The starting design was a 69-residue minibinder modelled against tRNA (cytidine(34)-2'-O)-methyltransferase from Pseudomonadota. All structures and effects on binding were computed predictions, not measurements.

Target sequence: MFDIVLVHPEIPPNTGNVIRLAANTGARLHLVEPLGFTLEDKQLKRAGLDYHDLATMQVHPSWPACRVALQGKPTYAFTSRAHQLYTDIRYGADDAFVFGAEAQGLPEKILGEFPAERRVRLPMRPGNRSLNLSNAVAIVVYEAWRQQGFR

Starting binder sequence: QNGRPLLVIFTNVESLMRFIRRMLGEAPDSPLTVEELVARFEKKPPDRGAKAYLDANGNWVLNIRLPPQ

Backbone model:
Amino acid sequence: MFDIVLVHPEIPPNTGNVIRLAANTGARLHLVEPLGFTLEDKQLKRAGLDYHDLATMQVHPSWPACRVALQGKPTYAFTSRAHQLYTDIRYGADDAFVFGAEAQGLPEKILGEFPAERRVRLPMRPGNRSLNLSNAVAIVVYEAWRQQGFR
Amino acid sequence: QNGRPLLVIFTNVESLMRFIRRMLGEAPDSPLTVEELVARFEKKPPDRGAKAYLDANGNWVLNIRLPPQ
């Protein structure tokens, strides 16, 4: 089971899309406070699943608390400043994927905990803006899942 | 259809309390206990039918019912 971690998510529609993605792929979702929204936002409410799947997420007060919950499983941080492409990684079945806030990405203190081999990027054409958070999460989860044979 | 529950699991009771205080419009330093906050949360009209409980791991869980549009 993959773990998806959103650190300091700010935009309710992005989090809502990731909730649906996690349920549809069997991934576990973690949010690290502070959150830029409440559960009353209409777009987060629309993130409810089809009646076949239960939507769940865990809210952690801090990155250290979330790290404990990951129990030392292989964990990758996704940042435009990484040297490795997301396709160069050989993902395990239970890997964790960490994404930063929409505007600022991962805080330096958190990113600094990841060695170079655990920092990963998605490619962009020169001069382009970064990918939307929910799109980035989807791309990474489906590549890792593809490597697992969609099991 | 709509109405599926969203389970929000808090690994820390203070995270739950911060979340409920924001939803209720309570001050961040409100003296209400977690039980008092939960009781008020479960009775708030937009969240009627919402429930809060402790799971087997001692984590607080909000079961949030999505309202119809």

The binder's first strand paired with a target strand, with backbone hydrogen bonds running from binder Leu7, Ile9 and the nearby loop residue Thr11 to target Ala55, Met57 and Val59. On the binder's first helix, Ser15 and Arg18 engaged target Glu33, while binder Phe19 and Met23 rested against target Leu39 and Glu40. The binder's terminal loops touched the target between Lys45 and Tyr51. Each design below introduced substitutions into the best binder so far, called the parent.

## Design 1

Changing leucine 6 to glutamine and phenylalanine 10 to tyrosine weakened predicted binding. In the parent, these strand residues lay against target Ala55 and Val59, respectively; the variant could not be placed reliably. Both substitutions added polar groups at nonpolar contacts, so either may have been responsible.

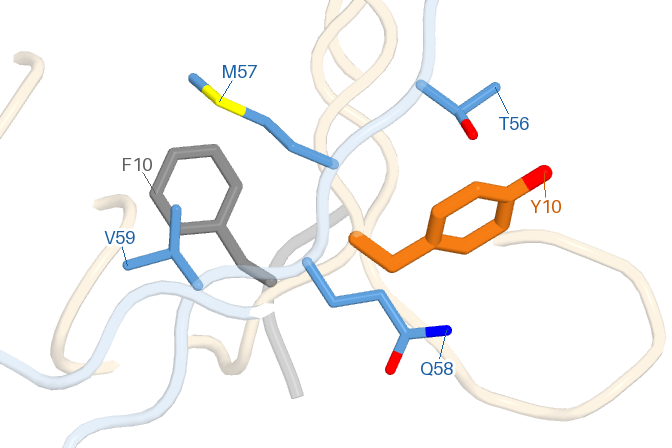
Phenylalanine 10 to tyrosine, overlaid on the parent's pose, with the old side chain gray, the new one orange and target Thr56 to Val59 blue. These views use one predicted model apiece and draw its polar contacts as dashes; some don't hold up in repeat predictions, and the text doesn't count them.

## Design 2

With serine 15 to tyrosine and methionine 23 to tryptophan, the design ranked worse. The parent's helix used Ser15 to hydrogen-bond with target Glu33 and Met23 to contact target Glu40. Large rings may have crowded this face, although no dependable pose was available to show it.

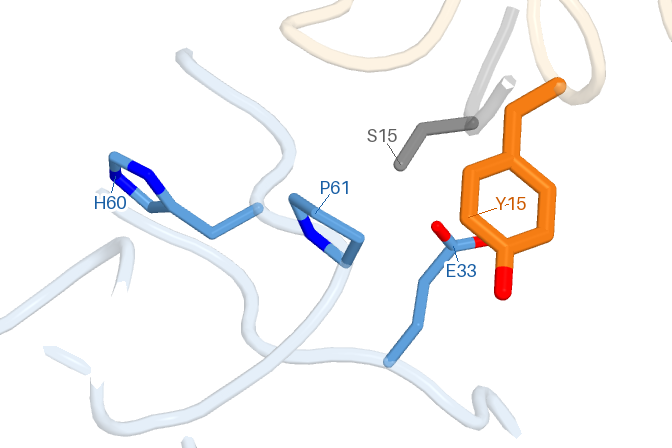
Serine 15 to tyrosine, with target Glu33, His60 and Pro61.

## Design 3

Predicted binding was weaker after changing isoleucine 9 to glutamine and serine 15 to valine. Binder Ile9 had lain against target Gln58 within the strand pairing. The new pose was uncertain, but glutamine favors strands less than isoleucine does, and valine lacks serine's hydroxyl for bonding to target Glu33.

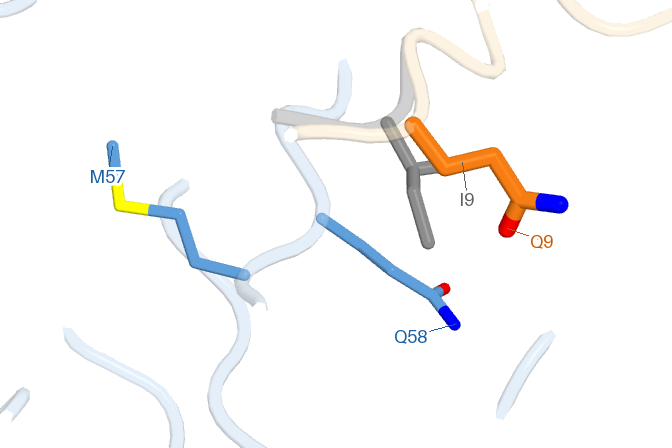
Isoleucine 9 to glutamine, overlaid on the parent's pose, with target Met57 and Gln58.

## Design 4

Leucine 7 to arginine with methionine 23 to threonine ranked better, and this design became the parent. Binder Arg7 kept leucine's contacts with target Leu54 and Thr56, plausibly through its long aliphatic stem, along with the backbone pairing. Binder Thr23 still touched target Glu40, and binder Pro5 gained a backbone hydrogen bond to target Tyr51. Neither substitution could be credited alone.

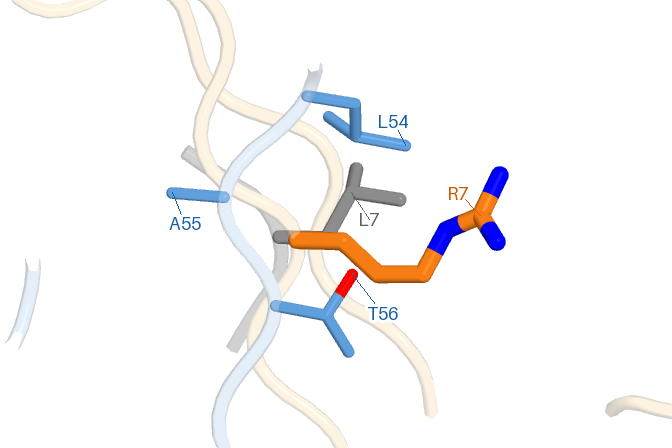
Leucine 7 to arginine, with target Leu54, Ala55 and Thr56.

## Design 5

The design carrying leucine 6 to methionine and isoleucine 9 to tyrosine was predicted to bind far more weakly. On the parent's strand, Leu6 met target Ala55, and binder Ile9 spanned target Thr56 and Gln58. Altered side-chain shapes may have disturbed that fit, but the variant's placement was unreliable.

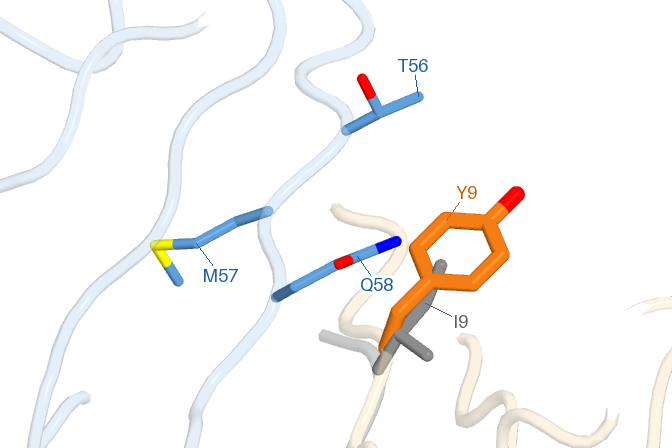
Isoleucine 9 to tyrosine, with target Thr56, Met57 and Gln58.

## Design 6

Arginine 18 to histidine, combined with leucine 66 to phenylalanine, ranked worse. Binder Arg18 had formed a salt bridge with target Glu33, whereas binder loop residue Leu66 only grazed target Lys45 and Leu49. No trustworthy pose emerged. Histidine, shorter and mostly neutral, would probably sustain the bridge poorly.

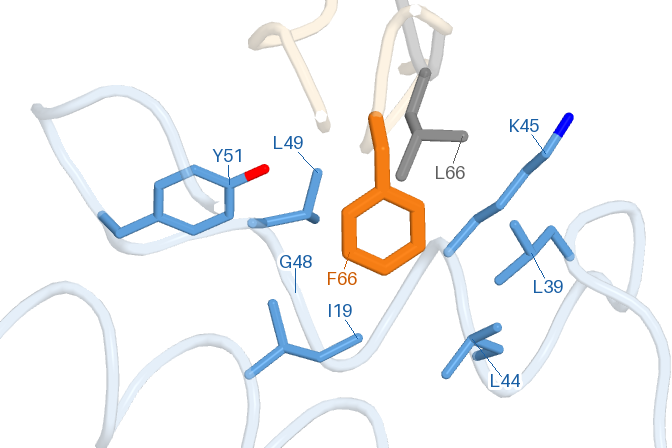
Leucine 66 to phenylalanine, with target residues including Leu44, Lys45 and Leu49.

## Design 7

Changing leucine 6 to glycine and leucine 66 to glutamine made predicted binding far weaker. The model did not settle on a pose. Glycine removed the side chain that had met target Ala55 and may have loosened the binder's strand; a cost from the more polar loop could not be excluded.

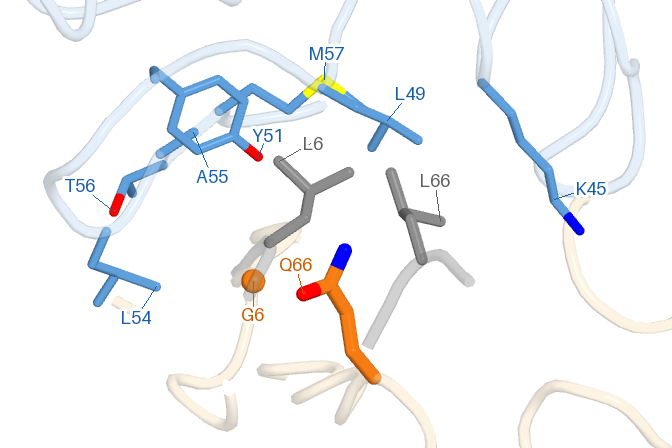
Leucine 66 to glutamine and leucine 6 to glycine, overlaid on the parent's pose, with target residues including Lys45, Leu49 and Ala55.

## Design 8

Isoleucine 9 to leucine together with leucine 66 to aspartate ranked worse. Binder Leu9 kept the backbone bonds and the contact with target Gln58 but lost target Thr56. Binder Asp66 put a charge against nonpolar target Leu49, and the binder's N-terminal residues lost their hold on target Tyr51. Any of these could have contributed.

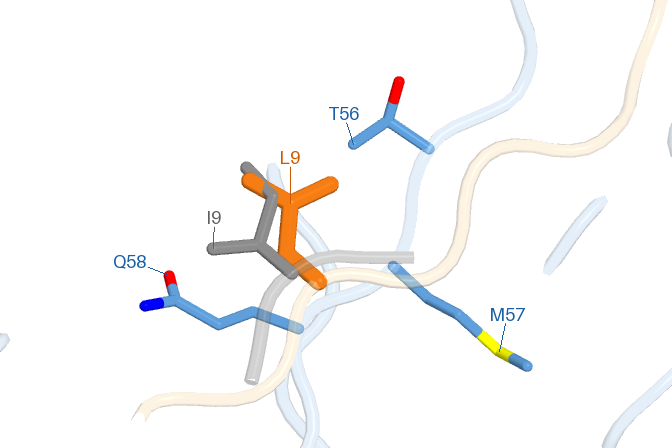
Isoleucine 9 to leucine, with target Thr56, Met57 and Gln58.

## Design 9

On its own, isoleucine 9 to methionine gave weaker predicted binding. Like leucine, methionine preserved the backbone pairing but not the contact with target Thr56, and binder Pro5 again lost its bond to target Tyr51. Isoleucine's branch near the backbone probably suited this site, both favoring a strand and covering the neighboring target side chains.

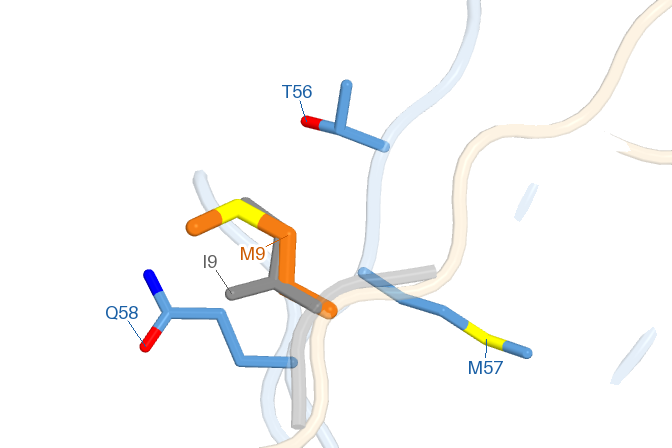
Isoleucine 9 to methionine, with target Thr56, Met57 and Gln58.

## Design 10

With threonine 11 to isoleucine and arginine 18 to asparagine, the design ranked far worse. In the parent's loop, Thr11 only skimmed target Gln58 to Pro61. Neutral asparagine could not replace the salt bridge to target Glu33, a plausible cost, although the pose was uncertain and the two effects were not separated.

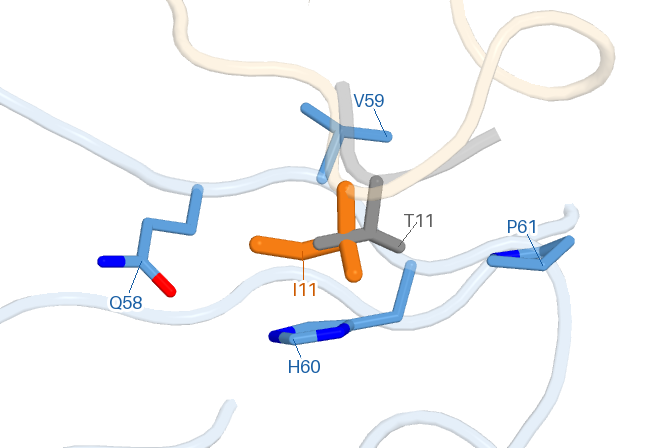
Threonine 11 to isoleucine, with target Gln58 to Pro61.

## Design 11

Leucine 6 to arginine plus phenylalanine 10 to leucine gave much weaker predicted binding. The complex could not be modelled with confidence. Arginine introduced charge where the binder had met target Ala55, while leucine offered less surface than phenylalanine to target Val59; either might have undermined the strand's nonpolar face.

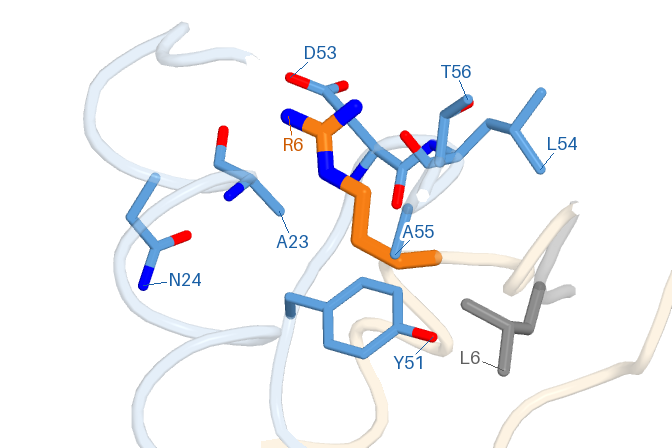
Leucine 6 to arginine, overlaid on the parent's pose, with target residues including Ala23, Asn24 and Ala55.

## Design 12

Pairing phenylalanine 10 to leucine with arginine 22 to leucine produced a design that ranked far worse. From the parent's helix, Arg22 had hydrogen-bonded to the backbone of target Leu35 and Phe37 and leaned on target Thr38. A leucine side chain cannot make those bonds. However, no reliable pose was obtained, and the loss of binder Phe10, shared with design 11, may also have mattered.

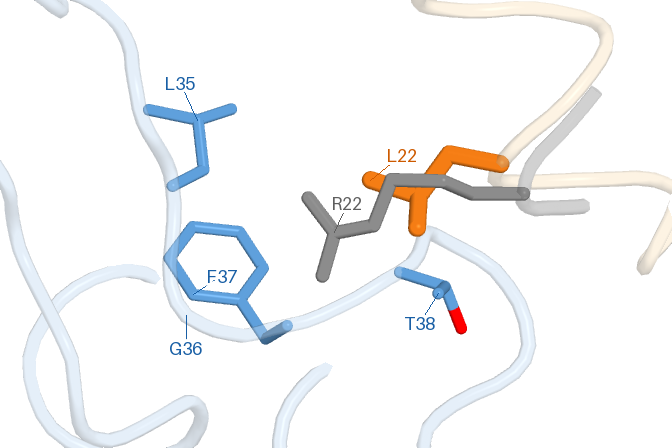
Arginine 22 to leucine, with target Leu35 to Thr38.

## Design 13

Glutamine 69 to asparagine left predicted binding essentially unchanged, and the parent was retained. The binder's last residue exchanged a glancing contact with target Arg46 for one with target Leu49, consistent with a terminus that contributed little.

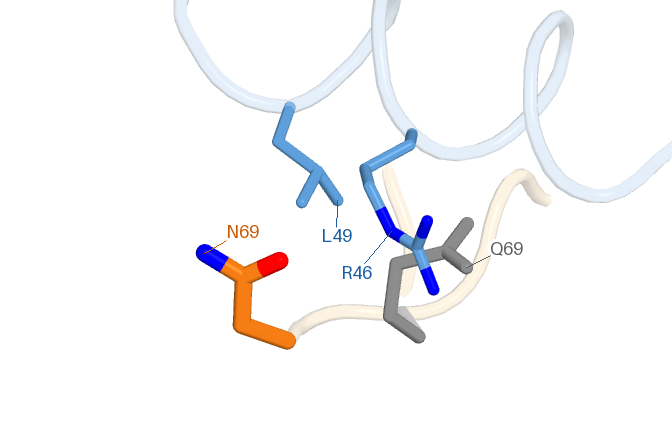
Glutamine 69 to asparagine, with the parent overlaid on the new pose beside target Arg46 and Leu49.

## Design 14

The single substitution phenylalanine 19 to glutamine strengthened predicted binding and was carried forward. On the binder's helix, Phe19 had touched target Leu35 and Leu39. Glutamine lay against target Thr38 and Leu39 and hydrogen-bonded to the latter's backbone, while binder Val8 also gained contact with target Leu39. The amide probably helped by satisfying a backbone group that the ring could not.

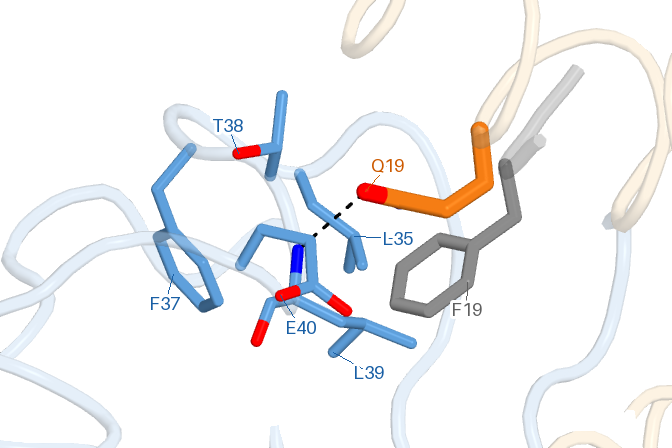
Phenylalanine 19 to glutamine, with target Leu35 and Phe37 to Glu40.

## Design 15

The design with arginine 4 to proline and threonine 23 to methionine was predicted to bind more tightly and became the parent. Binder Arg4 had contacted target Tyr51 to Asp53 and bonded to the backbone of target His52; proline only brushed that loop. The restored binder Met23 reached target Leu39 as well as Glu40, and binder Gln19 gained a hydrogen bond to target Glu33. Fuller helix packing or a stiffer binder loop could explain the gain.

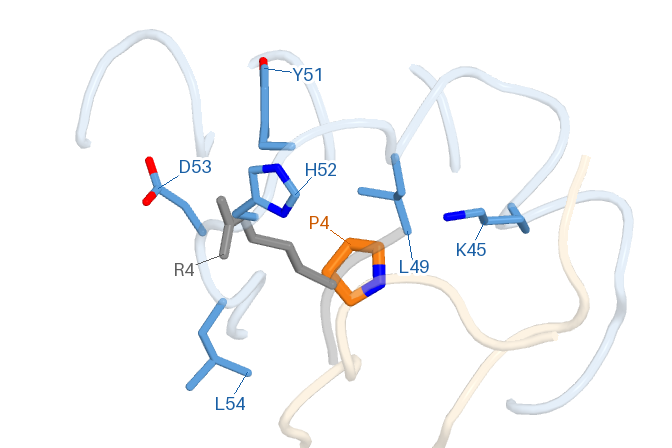
Arginine 4 to proline, with target Lys45, Leu49 and Tyr51 to Leu54.

## Design 16

Glutamine 69 to methionine ranked about the same and was not kept. In this parent, Gln69 hydrogen-bonded to the backbone of target Lys45, whereas methionine made only slight contact with target Arg46. The bond was apparently dispensable, or was offset by a new contact between binder Leu66 and target Leu49.

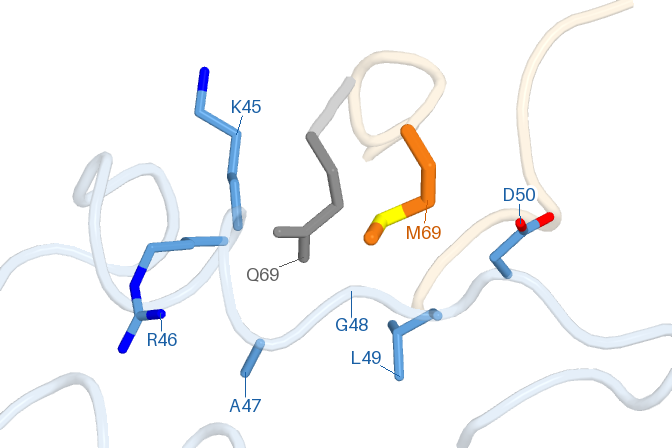
Glutamine 69 to methionine, with target Lys45 to Asp50.

## Design 17

Changing proline 45 to tyrosine gave stronger predicted binding, making this design the parent. Binder Pro45 had made no consistent target contact, but tyrosine reached from that loop to target Glu40. Binder Pro5 also gained a backbone bond to target Ala55, and binder Gln19 switched from target Glu33 back to the backbone of target Leu39. The larger side chain probably helped by extending the interface.

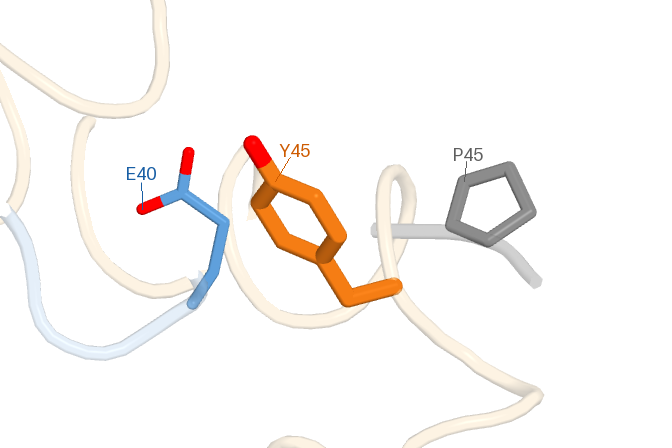
Proline 45 to tyrosine, with target Glu40.

## Design 18

Arginine 22 to histidine, alone, ranked far worse. Histidine still touched target Thr38 but lost the hydrogen bond to the backbone of target Leu35. Binder Leu6 and Phe10 also lost contact with target Ile19 and Leu39, respectively. As design 12 had suggested, this position seemed to need arginine's reach and hydrogen-bond donors.

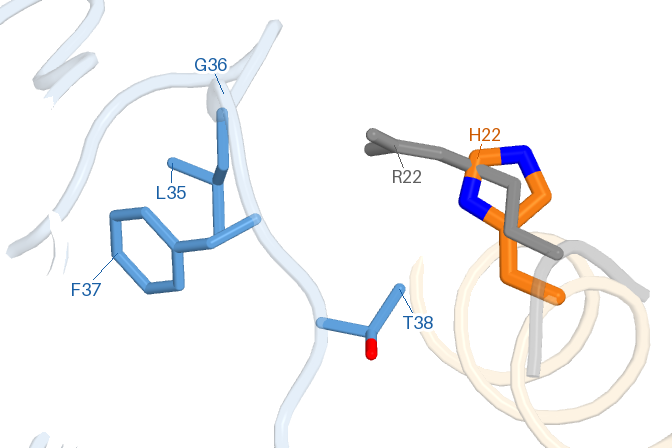
Arginine 22 to histidine, with target Leu35 to Thr38.

## Final design and interface preferences

Design 17 was the best overall, ranking far better than the start, with a confidently predicted interface. It carried arginine 4 to proline, leucine 7 to arginine, phenylalanine 19 to glutamine and proline 45 to tyrosine; position 23 had returned to methionine.

Final binder sequence: QNGPPLRVIFTNVESLMRQIRRMLGEAPDSPLTVEELVARFEKKYPDRGAKAYLDANGNWVLNIRLPPQ

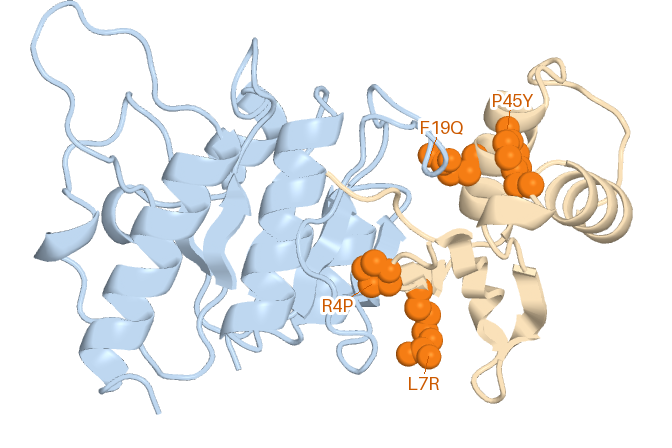
The final complex, with the target pale blue, the binder pale orange and side chains that differ from the start as orange spheres.

The predictions favored a binder strand paired with target Ala55 to Val59, presenting nonpolar Leu6, Val8 and Phe10 to a target surface formed by Ile19, Leu39, Ala55, Met57 and Val59. On the binder strand's other face, β-branched Ile9 was preferred and Arg7 was accommodated. On the binder's helix, the favored arrangement placed Ser15 and Arg18 at target Glu33, used binder Gln19 and Arg22 to hydrogen-bond with the target loop's backbone, and laid binder Met23 along that loop. Binder Tyr45 added a useful contact with target Glu40, whereas binder position 69 mattered little.

The clearest changes to avoid, each tested alone, were arginine 22 to histidine and isoleucine 9 to methionine. Less directly, paired substitutions argued against replacing binder Leu6 or Phe10, giving up the small hydroxyl side chain of Ser15, or removing the charge of Arg18.